# Shaping a minibinder against an Anaerotruncus SseB N-terminal domain-containing protein

The starting design is a 63-residue helical minibinder that lays its second helix across a sheet of the target, an SseB N-terminal domain-containing protein from Anaerotruncus. The loop after that helix runs alongside one of the target's strands. All structures and binding outcomes here come from computation, and none is measured.

Target sequence: MNFPGQDKEELLELKQLLKEYRVLRTEQLYRWFSDKDRRVVGNMLSYLRRGGQLVSDPSGSLLALNEPELKKGLDEKRIAAFWVLAGFADRVEYHACGEYPVQLFFFMAGEEYEIVYVPYGNEGMMGALFSQREQSGTHILVIVETPEQIETLEIPGADWFCTVANDGTIQRYLQEESE

Starting binder: KYTLFSDEELDDILDKFFPTSNDEKLAKAVRKILRRMKKHGPTLQFRSPELKKIVKEAYDLSN

A model of the two together, with the target as the first chain:
Amino acid sequence: MNFPGQDKEELLELKQLLKEYRVLRTEQLYRWFSDKDRRVVGNMLSYLRRGGQLVSDPSGSLLALNEPELKKGLDEKRIAAFWVLAGFADRVEYHACGEYPVQLFFFMAGEEYEIVYVPYGNEGMMGALFSQREQSGTHILVIVETPEQIETLEIPGADWFCTVANDGTIQRYLQEESE
Amino acid sequence: KYTLFSDEELDDILDKFFPTSNDEKLAKAVRKILRRMKKHGPTLQFRSPELKKIVKEAYDLSN
Repeated sequence: MNFPGQDKEELLELKQLLKEYRVLRTEQLYRWFSDKDRRVVGNMLSYLRRGGQLVSDPSGSLLALNEPELKKGLDEKRIAAFWVLAGFADRVEYHACGEYPVQLFFFMAGEEYEIVYVPYGNEGMMGALFSQREQSGTHILVIVETPEQIETLEIPGADWFCTVANDGTIQRYLQEESE
Repeated sequence: KYTLFSDEELDDILDKFFPTSNDEKLAKAVRKILRRMKKHGPTLQFRSPELKKIVKEAYDLSN
């Protein structure tokens, strides 16, 4: 089945997501294209799969451009960061993988946002890494595994903190000043 | 396959696109994206057609 006109641009965008982020959950693509009917997104995925332009695992829950990439599996930190990014899909101007410790960054309304994942127990190390960084006006969105981590995190420039469930549900927290 | 920019070359390119503009946020965004494209190769992770056009033109002029 061929897709005319504007759907070609969206098919290219879908492949570029997998090129940049390697392995994504299928549901993340549905969230990314949430302005479209799910059936339309499903047809895009089927079209690319039949054409050999993407592959999926046996359950259909994971996507990659090819089998070598799929075999590497999910990067759990990047997957969580992509859920956060996808929440801004309708407003994002540009997005890409970051360099450690940044998972992803994006531009929204001319402002730069960096998404950082802090594993449980890494609060001190992450605080130290970010205390050494030059403040640049970049917004930092911090993913934690449990809200209790926020109590000890010191990341200059952090706008808010969040948790990300496996289904992409996000809860957002503001860090309160110590008394 | 990829060309290194100096910061001066980037600023010259941006000034050419926005000679009378006060839109410092746009210029900063374009500069950061161009630096990434120089380091990691051209990318198409744009969702803003206006930003994509501006960055692609700036990238093409620098090559």

On the second helix, Ala29, Lys32 and Ile33 gather around the target's Phe107, while Lys25, Lys32, Arg36 and Lys39 form salt bridges with target glutamates. In the loop, Gln45, Arg47 and Ser48 make backbone hydrogen bonds to the target's Glu93 and His95. Each variant is built on the best design so far, the incumbent, and compared with it.

## Lysine in place of Phe46

The variant with lysine in place of Phe46 is predicted to bind more weakly than the incumbent. The phenylalanine lies against the target's Tyr94, whereas the variant has no reliable pose. A flexible, charged chain is probably a poor replacement for a ring on that aromatic surface, and Phe46 stays.

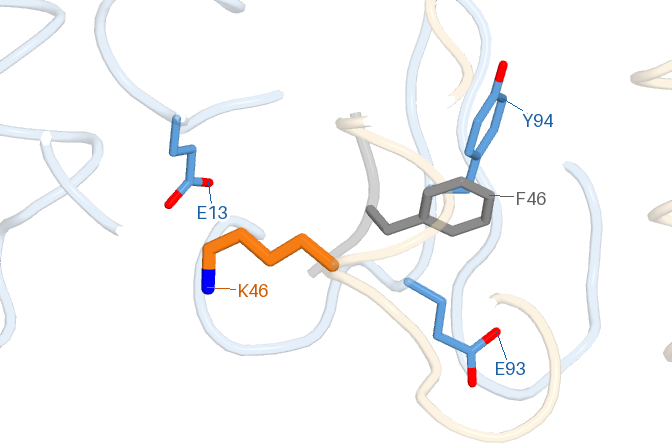
Lysine in place of Phe46, laid onto the earlier pose near target Glu13, Glu93 and Tyr94, with the old side chain gray, the new one orange and target residues blue. Dashes in these pictures mark polar contacts in a single prediction; the text follows the consensus of the predictions, so the two can differ.

## Arginine in place of Ala29, glutamate in place of Arg47

With arginine in place of Ala29 and glutamate in place of Arg47, predicted binding is reduced. Ala29 sits against the target's Phe107. Arg47 forms a salt bridge with the target's Glu13, rests on Trp32 and hydrogen-bonds to the backbone of Ala89. The variant cannot be placed with confidence. Crowding at 29 or charge repulsion at 47 could be responsible, and neither substitution is kept.

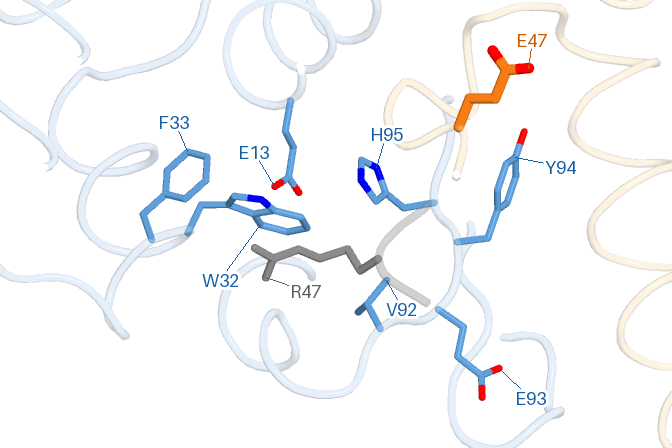
Glutamate in place of Arg47, laid onto the earlier pose near target Glu13, Trp32 and Glu93.

## Phenylalanine in place of Arg47

With phenylalanine in place of Arg47, the binder is expected to hold the target more loosely than the incumbent does. No dependable pose emerges. A ring might cover the target's Trp32, but it can neither pair with Glu13 nor donate a hydrogen bond to Ala89. This lone substitution suggests that the arginine's polar tip matters, and the incumbent stands.

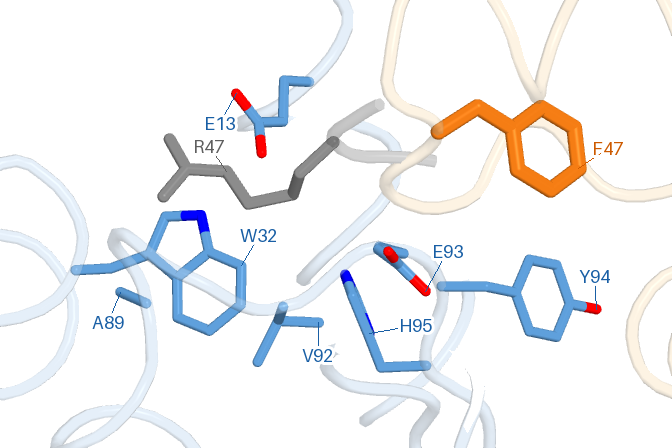
Phenylalanine in place of Arg47, laid onto the earlier pose near target Glu13, Trp32 and Ala89.

## Arginine in place of Lys32, asparagine in place of Gln45

The variant with arginine in place of Lys32 and asparagine in place of Gln45 is predicted to bind more strongly. Arg32 keeps the salt bridge to the target's Glu112 and extends its packing from Phe107 to Phe105, as suits a flat guanidinium group. The shorter Asn45 preserves the backbone pairing with the target's His95 and adds hydrogen bonds to Gln16, Glu20 and the His95 backbone. Either could account for the gain, and both carry forward.

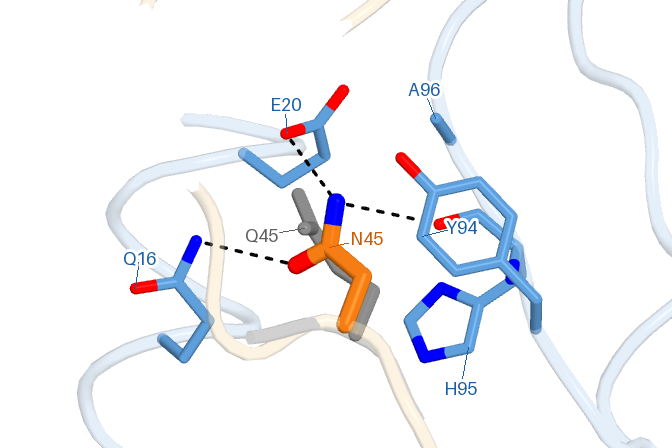
Asparagine in place of Gln45, with target Gln16, Glu20, Tyr94 and His95.

## Proline in place of Ser21, asparagine in place of Leu44

Modelled binding improves with proline in place of Ser21 and asparagine in place of Leu44. The serine has no lasting contact, but the proline nestles against the target's loop at Ala109 and Gly110, and may stiffen its own loop. Asn44 only grazes the target's Gln16, against which the leucine packs. The binder's Phe17 also loses contact with the target's Tyr113, His139 and Asp159. The trade is a mixed one, but the pair is retained.

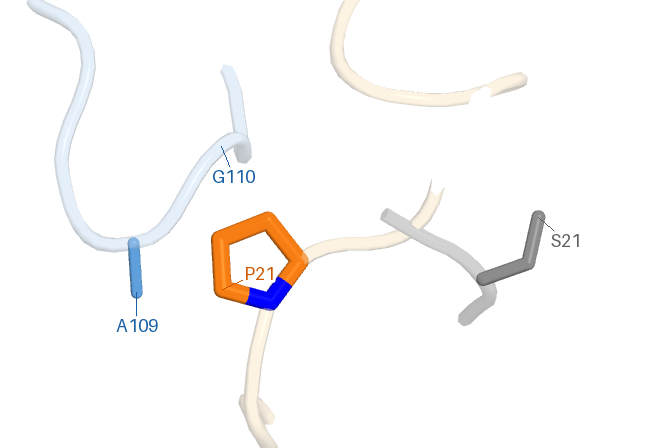
Proline in place of Ser21 beside target Ala109 and Gly110, with the old binder laid onto the new pose.

## Tryptophan in place of Arg47, lysine in place of Leu51

With tryptophan in place of Arg47 and lysine in place of Leu51, the computed grip is far looser than the incumbent's. Leu51 packs against the target's Glu93, where a lysine might conceivably form a salt bridge, but the variant finds no convincing pose. Losing the link from Arg47 to the target's Glu13 is a likely cause, though the lysine may contribute. Both are dropped.

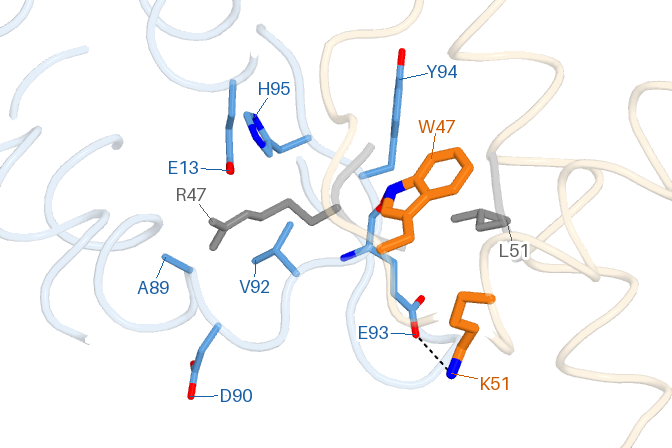
Tryptophan in place of Arg47 and lysine in place of Leu51, near target Glu13, Ala89 and Glu93.

## Histidine in place of Arg36

The variant with histidine in place of Arg36 is expected to bind more strongly. It gives up a salt bridge to the target's Glu20 and a hydrogen bond to the Cys97 backbone, while still packing on Ala96 and Phe105. Elsewhere, the binder's Lys39 and His40 engage the target's Glu99, and its Thr43 hydrogen-bonds to Tyr94, although its Leu14 leaves the target's Trp160. The compact ring perhaps lets the end of the helix seat better. This becomes the incumbent.

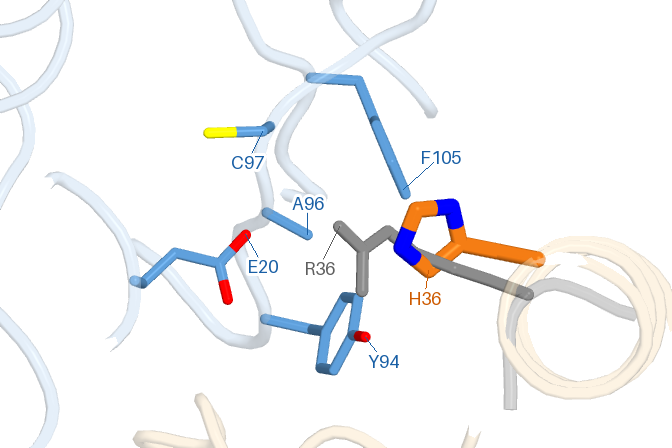
Histidine in place of Arg36, with target Glu20, Ala96, Cys97 and Phe105.

## Tryptophan in place of Met37, asparagine in place of Thr43

With tryptophan in place of Met37 and asparagine in place of Thr43, predicted binding is improved. Where methionine only brushes the target's Tyr94, tryptophan hydrogen-bonds to it. Asn43 keeps the threonine's hydrogen bond to that tyrosine and packs against it too. The pose shifts, and the binder's Asn44 now rests on the target's Gln16. Fuller engagement of Tyr94 plausibly explains the result, and the two go forward together.

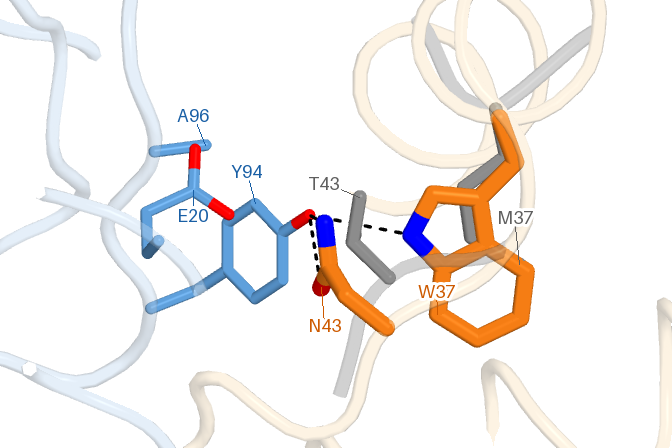
Asparagine in place of Thr43 and tryptophan in place of Met37, with target Glu20, Tyr94 and Ala96.

## Tyrosine in place of Arg32, tryptophan in place of Arg47

With tyrosine in place of Arg32 and tryptophan in place of Arg47, the binder is predicted to hold on far more loosely. Both arginines combine a salt bridge with aromatic packing, at the target's Glu112, Phe105 and Phe107 for Arg32 and at Glu13 and Trp32 for Arg47. Neutral rings could supply only the packing, and no trustworthy pose remains. The arginines stay.

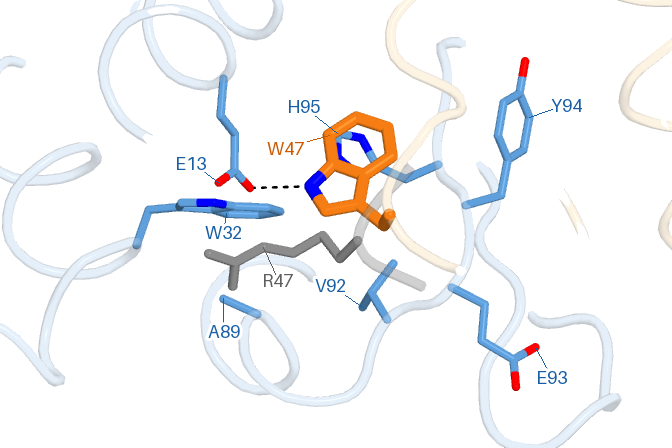
Tryptophan in place of Arg47, near target Glu13, Trp32 and Val92.

## Glycine in place of Lys1, alanine in place of Leu14, tryptophan in place of Tyr59

The variant with glycine in place of Lys1, alanine in place of Leu14 and tryptophan in place of Tyr59 is predicted to bind more strongly. None of these positions touches the target consistently, before or after, so the contacts do not explain the gain. All three are carried forward.

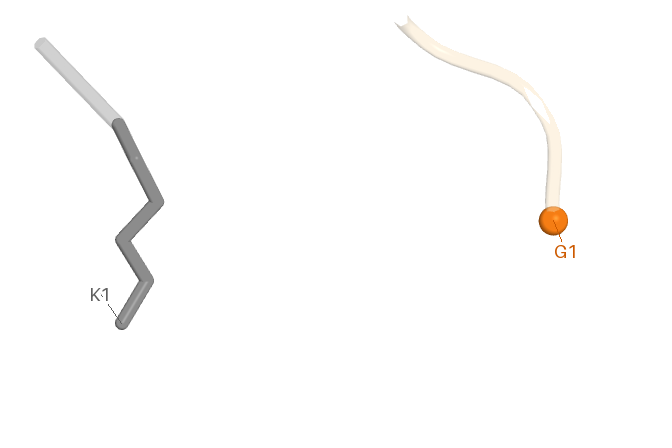
Glycine in place of Lys1, with the old binder laid onto the new pose and no target residue close enough to draw.

## Isoleucine in place of Leu10, aspartate in place of Ser48

Computed binding is essentially unchanged with isoleucine in place of Leu10 and aspartate in place of Ser48. Position 10, on the first helix, makes no regular contact. Asp48 brings a like charge close to the target's Glu93 but keeps the backbone hydrogen bond and packing, which may be why it is tolerated. The incumbent stands.

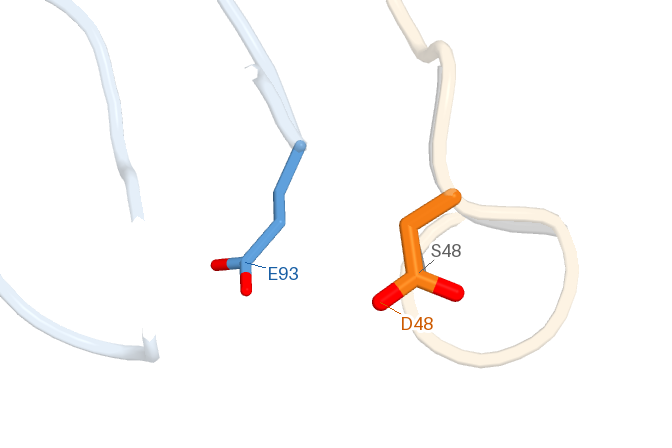
Aspartate in place of Ser48, beside target Glu93.

## Leucine in place of Phe46

With leucine in place of Phe46, the binder is expected to hold the target far more loosely. Leucine still packs against the target's Tyr94, but the binder's Ile33 loses Phe107 and its Asn45 stops packing on Glu20. Taken with the lysine variant, this suggests that the ring supports the surrounding interface in a way that hydrophobicity alone cannot. Phe46 remains.

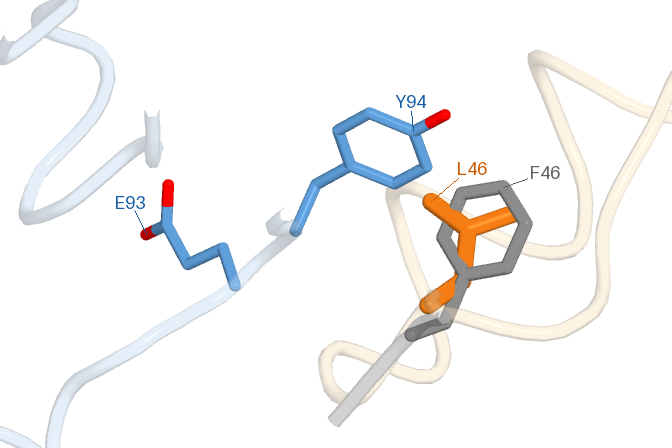
Leucine in place of Phe46, with target Glu93 and Tyr94.

## Asparagine in place of Leu4, isoleucine in place of Leu10

The variant with asparagine in place of Leu4 and isoleucine in place of Leu10 is predicted to bind on par with the incumbent. Neither position engages the target steadily with either side chain, which fits a neutral result. Neither substitution is adopted.

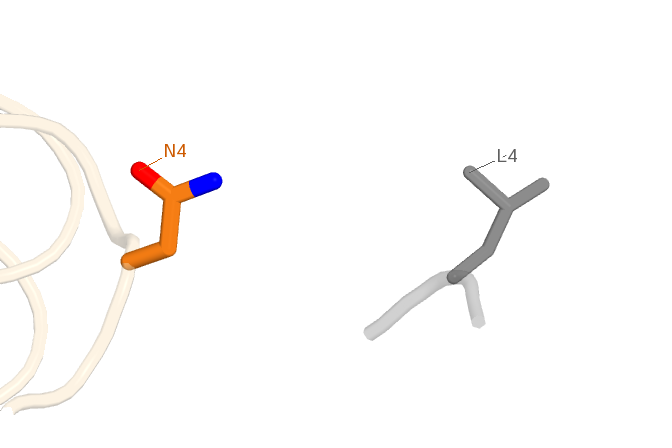
Asparagine in place of Leu4, with the old binder laid onto the new pose and no target residue near enough to show.

## Phenylalanine in place of Arg32, lysine in place of Trp37, tyrosine in place of Asn45

Predicted binding falls sharply with phenylalanine in place of Arg32, lysine in place of Trp37 and tyrosine in place of Asn45. The original residues supply the salt bridge to the target's Glu112 and hydrogen bonds to Tyr94, Glu20 and His95. The variant has no credible pose, so the loss cannot be pinned on one position, although tyrosine may be too bulky for the asparagine's niche. All are discarded.

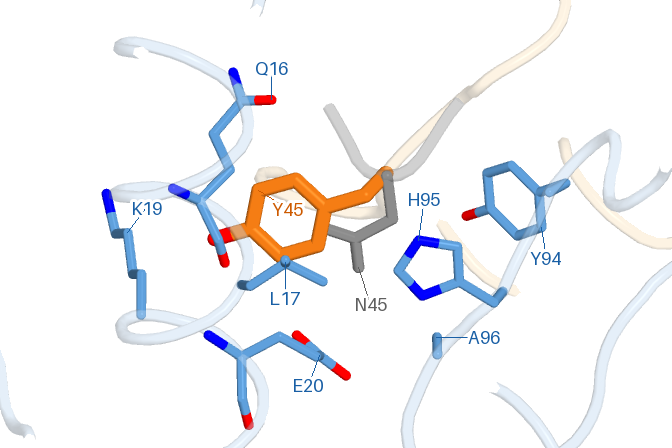
Tyrosine in place of Asn45, near target Gln16, Glu20 and His95.

## Asparagine in place of Leu4, arginine in place of Lys38

With asparagine in place of Leu4 and arginine in place of Lys38, the modelled hold is about as tight as the incumbent's. Position 38 lies on the binding helix, yet like position 4 it has no stable partner on the target, before or after. The incumbent is retained.

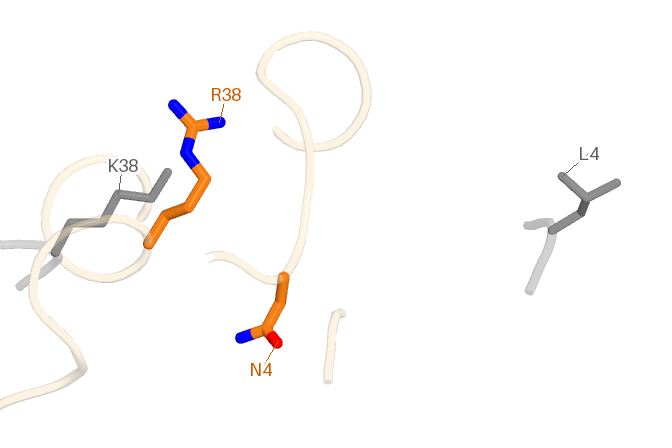
Asparagine in place of Leu4 and arginine in place of Lys38, with the old binder laid onto the new pose and no target residue in range.

## Leucine in place of Phe18, arginine in place of Lys38

The variant with leucine in place of Phe18 and arginine in place of Lys38 is expected to bind about as well as the incumbent. Neither the loop position nor the helix position makes persistent contact with the target, and the pair is set aside.

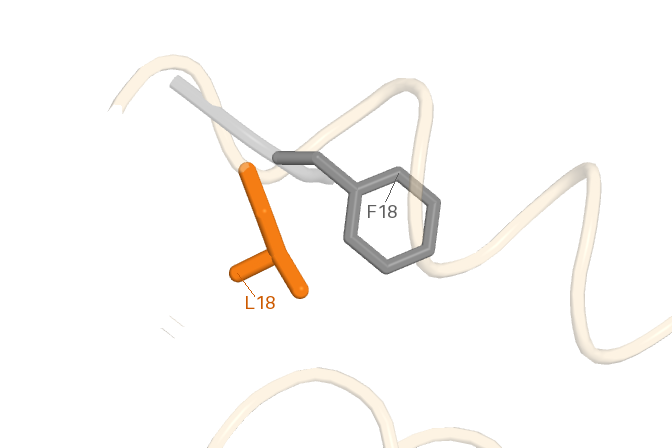
Leucine in place of Phe18, with no target residue close enough to draw.

## What the target wants from a binder

The best design carries Gly1, Ala14, Pro21, Arg32, His36, Trp37, Asn43, Asn44, Asn45 and Trp59. It is predicted to bind far better than the starting design, through a confidently modelled interface.

Final binder: GYTLFSDEELDDIADKFFPTPNDEKLAKAVRRILRHWKKHGPNNNFRSPELKKIVKEAWDLSN

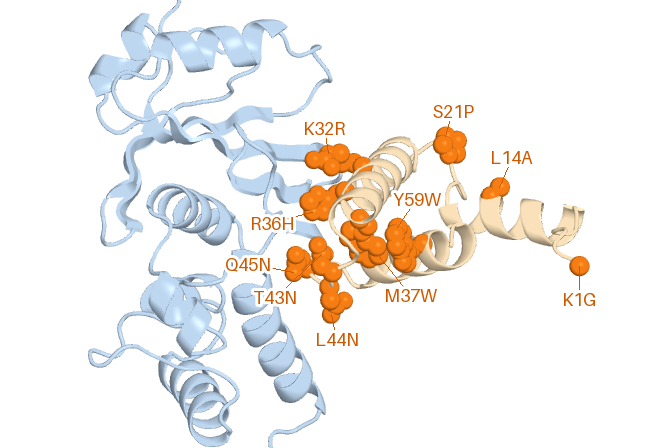
The final complex, with the target pale blue, the binder pale orange and side chains that differ from the start shown as orange spheres.

The predictions favor a binder that covers the target's exposed aromatics and meets the surrounding glutamates with positive or hydrogen-bonding groups. In the loop, that means backbone pairing with the target's Glu93 and His95, a small amide at 45, phenylalanine at 46 against Tyr94, and arginine at 47 reaching Glu13 and Trp32.

On the helix, the favored arrangement has Ala29 and Ile33 on the target's Phe107, an arginine at 32 bridging to Glu112, and a compact histidine at 36 over Ala96 and Phe105. Trp37 and Asn43 offer hydrogen bonds to the target's Tyr94, while Lys25, Lys39 and His40 meet its Glu111 and Glu99.

Above all, the predictions argue against replacing Arg47 or trading the ring at 46 for lysine or leucine. Aromatics at 32 or 45 also look unfavorable, though they appear only alongside other substitutions. Binder positions 4, 10, 18, 38 and 48 seem to tolerate the substitutions tried, with no predicted benefit.